Target, a nuclear transport factor 2 family protein from Priestia megaterium: MNYLPLSIGGFFQFANDNNYKNFMGVFTKDAYVFDEKKKIKGIEAIEKWSENAIFNPNVKFKIKNYTEQGDRITVTVEVDGDFDKTDLPSPLLIDHRFKLRSGKIEELICSETKHITS

Starting binder, a 123-residue nanobody (VHH): QVQLVESGGGLVQAGGSLRLSCAASGATSSLFNMTWFRQAPGKEREFVAAVGLRRPETTYLPSVKGRFTISRDNAKNTVYLQMSSLKPEDTAVYYCGGFSFSLSSGGDIKTYWGQGTQVTVSS

The site spans the target's N-terminal loop (N2 to P5), a helical surface that includes L6, G9, Q13, D17 and N22, and a strand from F61 to Y66. The nanobody's CDR2 covers target Y3, P5 and L6, while CDR1 touches L6 and G9. CDR3 runs along the strand and reaches Q13 and D17, and framework residues meet target F14 and N22.

All structures and binding effects here are computed, not measured. Numbering is sequential along each chain and follows no antibody scheme. Every edit is to the binder, and each variant is compared with the reference, the best design up to that point.

## Variant 1: G107->D

Predicted binding by the G107->D variant falls far below that of the reference, and no reliable complex is modelled. In the reference, G107 of CDR3 forms a backbone-to-backbone hydrogen bond with target I63. Such a close approach may leave no room for a side chain, or may need a backbone shape that glycine adopts most easily. The edit is dropped.

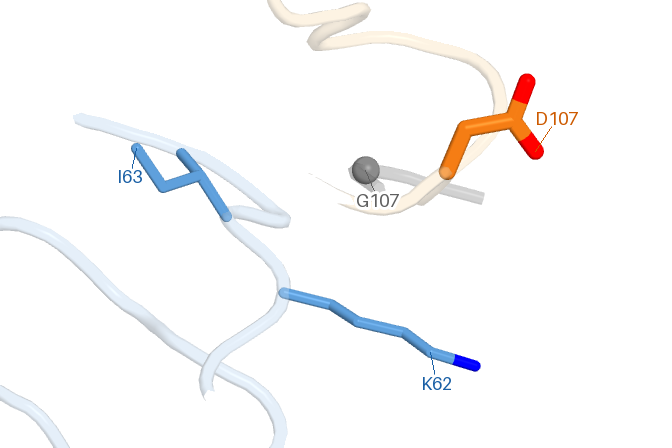
G107->D near target K62 and I63, with the old side chain in gray, the new one in orange and target residues in blue. Only one of the repeated predictions is pictured each time, with dashes for its possible hydrogen bonds; only those that persist from model to model count as bonds in the text.

## Variant 2: G106->D

G106->D seems not to matter for predicted binding. The backbone hydrogen bond from G106 to target K64 gives way to glancing contacts between the aspartate and target K62 and K64. Elsewhere, binder F101 gains contact with target N2, and binder E57 loses its hydrogen bond to target Y3. The nearby lysines may help accommodate an acid here, but the reference stays.

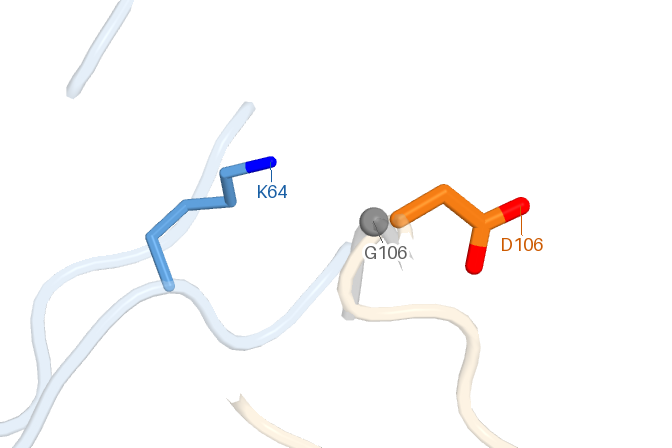
G106->D beside target K64.

## Variant 3: F101->Q

The predicted affinity of the F101->Q variant comes out far behind the reference, with no dependable binding mode. F101 in CDR3 lies against target L4, I63 and Y66, a hydrophobic patch between the N-terminal loop and the strand. A polar amide is probably a poor cover for that surface. F101 is retained.

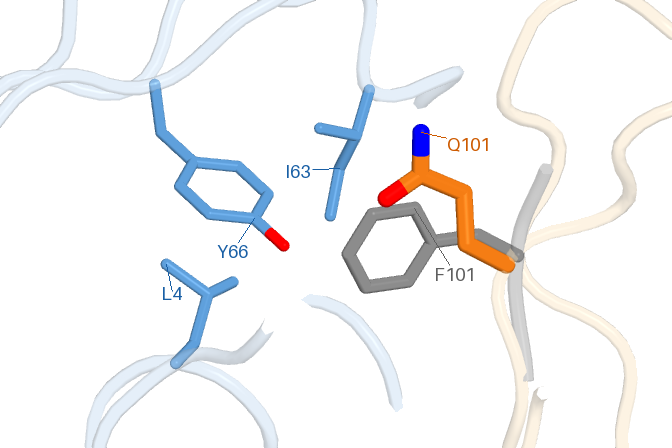
F101->Q with target L4, I63 and Y66.

## Variant 4: R54->S + T111->D

Following R54->S + T111->D, the binder is predicted to bind more weakly. In CDR2, serine keeps the arginine's contact with target Y3 but not with N2. In CDR3, a hydrogen bond from T111 to target D17 is replaced by two acids close together, a plausible source of repulsion. The E57 bond to target Y3 also goes.

Binder R55 gains a salt bridge with target E68, and binder I109 reaches target Q13, without making up the loss. The two edits' effects cannot be separated, and neither is kept.

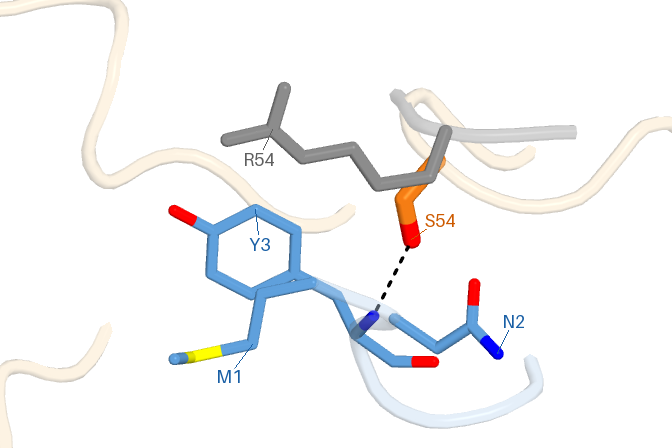
R54->S near target M1, N2 and Y3.

## Variant 5: E57->I + G107->L

For the E57->I + G107->L variant, the predicted interface is far worse and has no reliable arrangement. E57 in CDR2 lies against target P5 and L6 and hydrogen-bonds to Y3 and the L6 backbone, bonds that an isoleucine side chain cannot make. Leucine at 107 adds bulk where the binder's backbone meets target I63. Either could account for the result, and both are discarded.

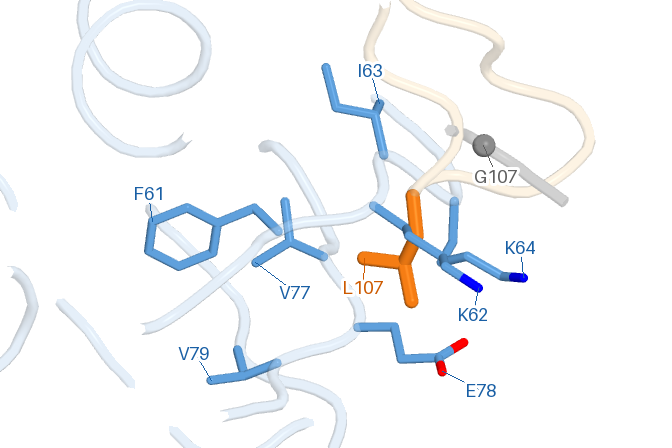
G107->L, laid onto the earlier design's pose, with target F61 to K64 and V77 to V79.

## Variant 6: E57->F

In this binder, E57->F sharply reduces predicted binding, leaving no trustworthy complex. Here the glutamate is replaced on its own. Phenylalanine could in principle cover target P5 and L6, but it is bulkier and cannot accept hydrogen bonds. Since the Y3 bond disappears without penalty in variant 2, the bond to the L6 backbone or the local fit is the likelier requirement. E57 stays.

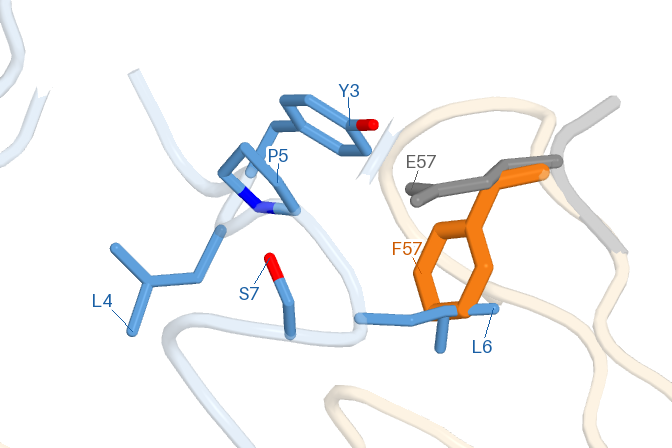
E57->F, laid onto the earlier design's pose, with target Y3 to S7.

## Variant 7: T58->N + D108->L

Predicted binding by the T58->N + D108->L variant trails that of the reference. Position 58 in CDR2 only grazes target L6, before and after. Leucine at 108 still touches target K62 but gives up the aspartate's salt bridge. Binder I109 gains target Q13, and E57 loses its bond to target Y3.

A purely hydrophobic neighbor may suit the lysine poorly, although an effect of N58 on the loop cannot be excluded. Neither edit is carried forward.

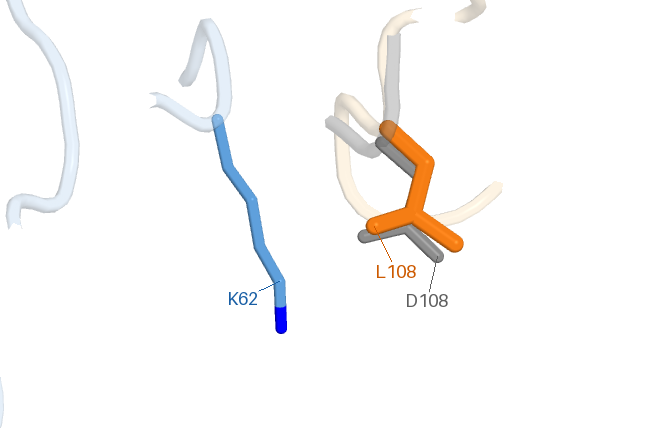
D108->L beside target K62.

## Variant 8: D108->R + T111->I

D108->R + T111->I seems to hurt predicted binding badly, and the binder finds no convincing placement. Arginine would put a positive charge where D108 pairs with target K62, while isoleucine lacks the hydroxyl that T111 offers to target D17. Charge repulsion and the lost hydrogen bond are both plausible causes. The reference is unchanged.

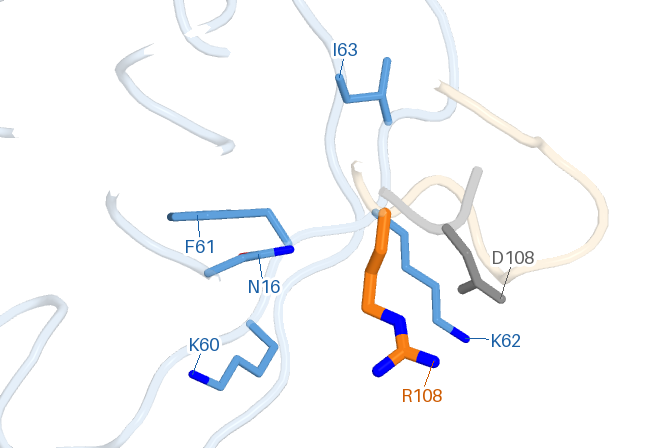
D108->R, laid onto the earlier design's pose, with target N16 and K60 to I63.

## Variant 9: F101->L

The predicted affinity of the F101->L variant comes out ahead of the reference. Leucine keeps the contacts with target I63 and Y66 but not with L4, so the contacts alone do not explain the gain. Taken with the glutamine result, this suggests that the position needs a hydrophobic side chain but not an aromatic ring. The variant becomes the reference.

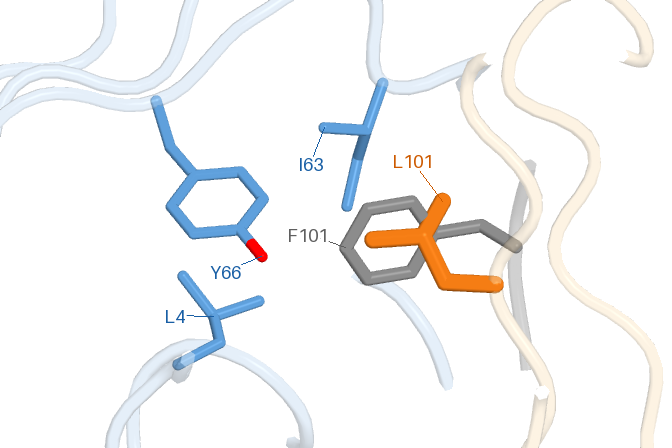
F101->L with target L4, I63 and Y66.

## Variant 10: R54->E + T59->V

Following R54->E + T59->V, the binder is predicted to bind far more weakly. Glutamate still lies against target Y3 but loses the hydrogen bond that R54 now makes to the N2 backbone. Valine, like threonine, contacts target L6. Framework F47 also loses a backbone hydrogen bond to target N22.

The charge reversal may be unfavorable, or the hydroxyl of T59 may support CDR2, but these modest contact changes do not settle why the drop is so large. Both edits are dropped.

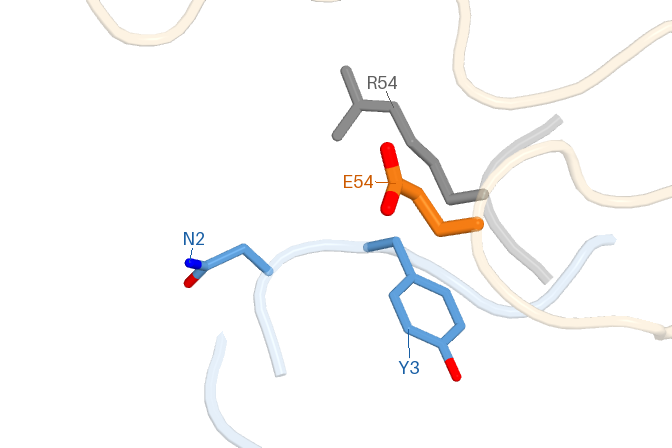
R54->E near target N2 and Y3.

## Variant 11: L103->R + G106->D

For the L103->R + G106->D variant, the modelled interface is far worse, with no credible docking. In the reference, L103 rests on target I63 and K64, and the G106 backbone bonds to K64. G106->D alone is neutral in the starting design, so suspicion falls on the arginine, which would bring positive charge to a hydrophobic contact beside a lysine. The pair is not kept.

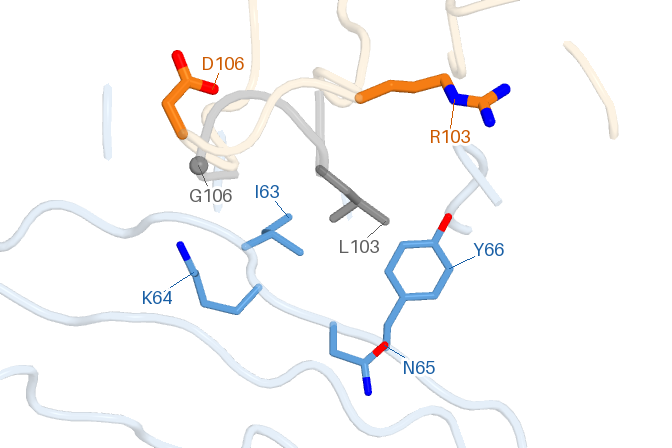
L103->R + G106->D along target I63 to Y66.

## Variant 12: A50->I + T111->Y

In this binder, A50->I + T111->Y greatly reduces predicted binding, and no reliable complex emerges. A50 in CDR2 sits against target L6, and T111 in this reference hydrogen-bonds to target Q13 and D17. Both replacements are much larger and may crowd the interface. Tyrosine retains a hydroxyl, but holds it much farther from the backbone. Neither edit can be singled out, and both are discarded.

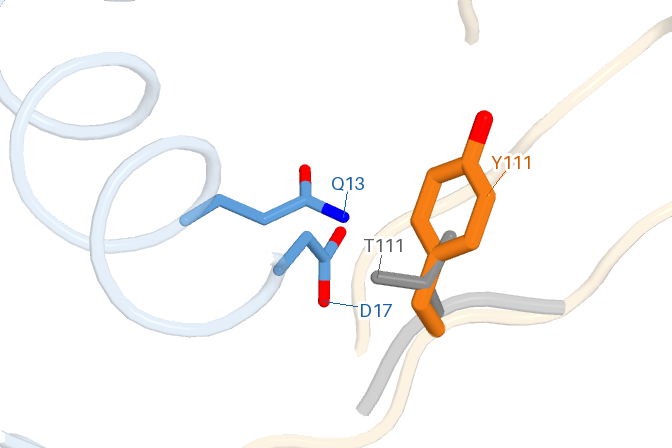
T111->Y, laid onto the earlier design's pose, with target Q13 and D17.

## Variant 13: F32->Q + G52->S

Predicted binding by the F32->Q + G52->S variant surpasses that of the reference. In CDR1, the phenylalanine's contact with target G9 is lost, and glutamine only brushes target L4 and Y66. In CDR2, serine makes a fuller contact with target L6 than glycine did. Filling a small gap beside L6 may help, as may removing the ring, but the credit belongs to the pair. Both edits enter the reference.

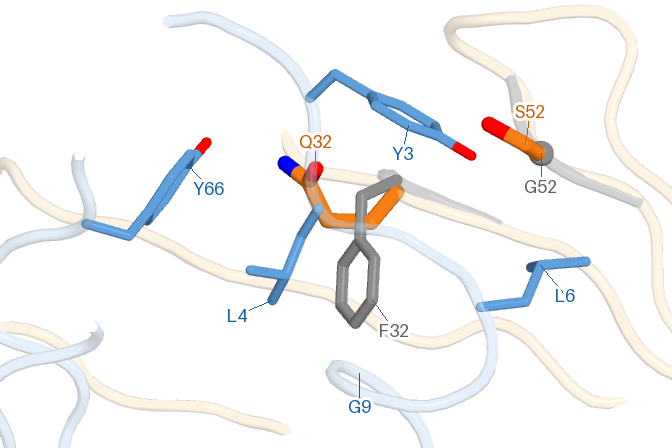
F32->Q + G52->S with target Y3, L4, L6, G9 and Y66.

## Variant 14: R54->I + T59->R

R54->I + T59->R seems to make little difference to predicted binding. Isoleucine preserves the contact with target Y3, while arginine at 59 trades contact with target L6 for a hydrogen bond to the target G25 backbone. Binder S52 gains target Y3, and binder L103 gains target Y66. Arginine at 54 is thus not indispensable, although gains and losses may offset each other here. The reference stays.

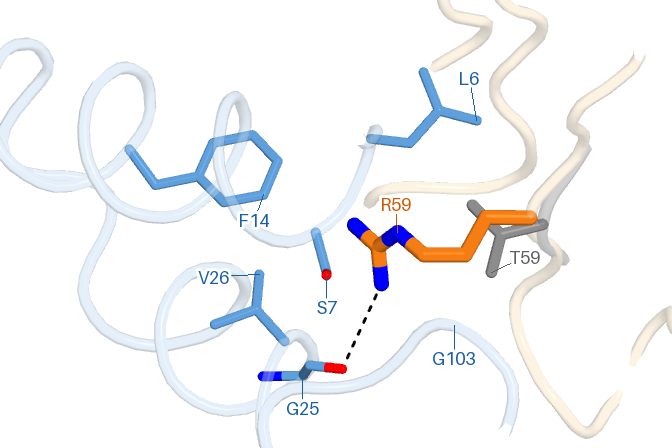
T59->R near target L6, F14, G25 and V26.

## Variant 15: R55->K + G107->R

The predicted affinity of the R55->K + G107->R variant comes out far behind, without a dependable complex. R55 lies against target Y3, and lysine preserves its charge. Arginine at 107 would add a long cation at the backbone pairing with target I63, between K62 and K64. Acidic, hydrophobic and basic replacements of G107 all accompany large losses, which points to that position, though only aspartate is tested alone. Both edits are dropped.

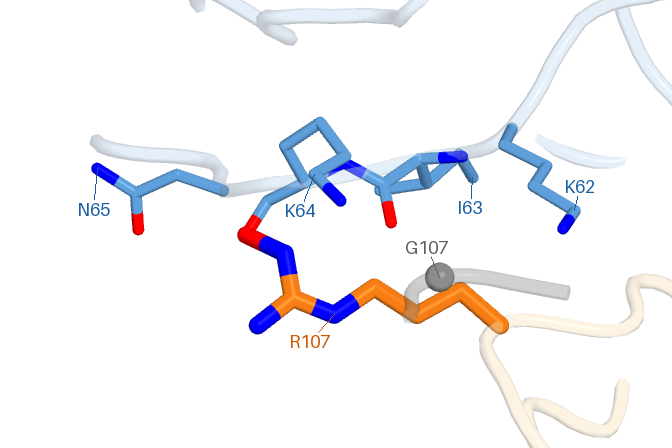
G107->R along target K62 to N65.

## Variant 16: N33->Y + F99->M

Following N33->Y + F99->M, the binder is predicted to bind more strongly. N33 in CDR1 contacts only target L6. Tyrosine extends across L6, G9 and Q13, and hydrogen-bonds to Q13 and to the backbone of G9 and G10. These target glycines leave the helix backbone exposed, which probably suits a flat ring with a polar tip.

In CDR3, methionine keeps the contact with target Q13 but gives up G9, perhaps making room for the tyrosine. Contact with target Y66 passes from binder L101 to L103, and binder I109 exchanges target N16 for Q13. Neither edit is tested alone, and both join the reference.

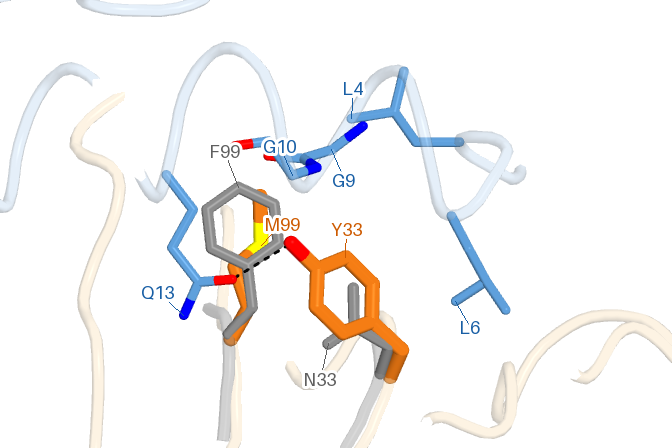
N33->Y + F99->M with target L4, L6, G9, G10 and Q13.

## Variant 17: D108->H

For the D108->H variant, the interface is predicted to bind about as well as before. Histidine stays against target K62 without the salt bridge, so that charge pair appears dispensable. The loss in variant 7 therefore more likely reflects leucine's nonpolar character or the accompanying edit. D108 is retained.

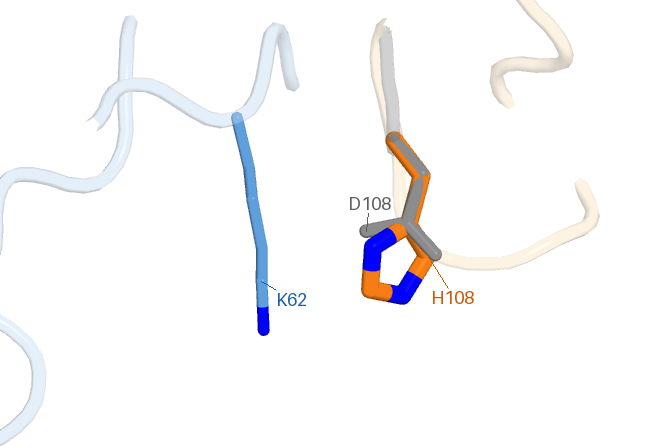
D108->H beside target K62.

## Variant 18: R54->K + M99->T

In this binder, R54->K + M99->T reduces predicted binding. Lysine keeps the contact with target Y3 but loses the hydrogen bond to the N2 backbone. Threonine still touches target Q13 and adds a hydrogen bond to it. However, binder Y33 loses its bond to the target G10 backbone, and binder T111 loses its bond to target D17. The new bond may come at the expense of the surrounding network, though the lysine could also contribute. Neither edit is kept.

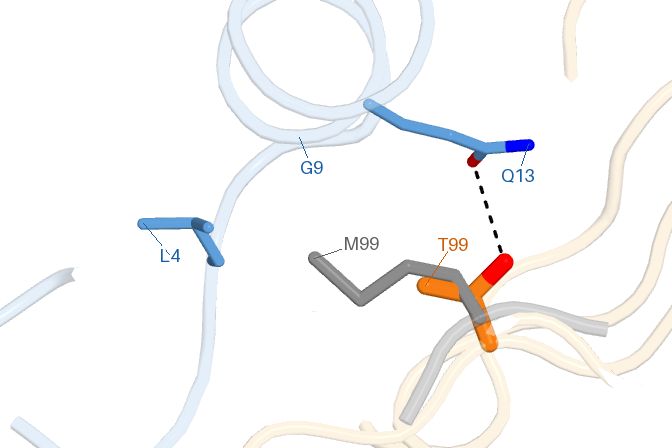
M99->T near target L4, G9 and Q13.

## The resulting design

The best design is variant 16, which carries F32->Q + N33->Y + G52->S + F99->M + F101->L. Its predicted binding is far better than that of the starting nanobody, and its interface is modelled with confidence.

Final sequence: QVQLVESGGGLVQAGGSLRLSCAASGATSSLQYMTWFRQAPGKEREFVAAVSLRRPETTYLPSVKGRFTISRDNAKNTVYLQMSSLKPEDTAVYYCGGMSLSLSSGGDIKTYWGQGTQVTVSS

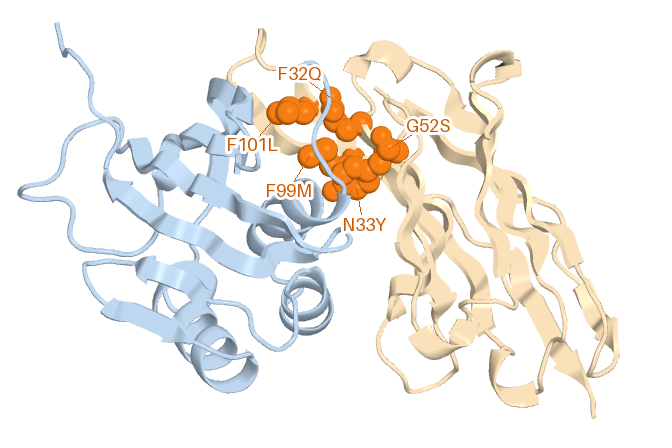
The final complex, with the target in pale blue, the binder in pale orange and the side chains that differ from the start as orange spheres.

## What the target wants from a binder

Along the target strand, the predictions favor glycine at binder position 107, paired through its backbone with target I63, and hydrophobic side chains around I63 from binder L101, L103 and I109. Leucine is preferred to phenylalanine at 101. Position 106 tolerates aspartate, and position 108, beside target K62, accepts aspartate or histidine.

On the helix, the predictions favor binder Y33 together with M99, covering target G9 and Q13, and the small hydroxyl-bearing T111, bonded to Q13 and D17. Around target L6, they favor binder E57 as a hydrogen-bond partner for the backbone, with small residues at 50 and 52, the latter tested only as serine alongside Q32. Binder R54 and R55 cover target Y3, although 54 can be isoleucine when paired with R59.

The clearest changes to avoid are replacing G107, putting a polar amide at 101 and exchanging E57 for a bulky hydrophobic residue. On the weaker evidence of paired edits, the predictions also disfavor positive charge at 103 or 108 near the target's lysines, an acid at 54 or 111, and added bulk at 50 or 111.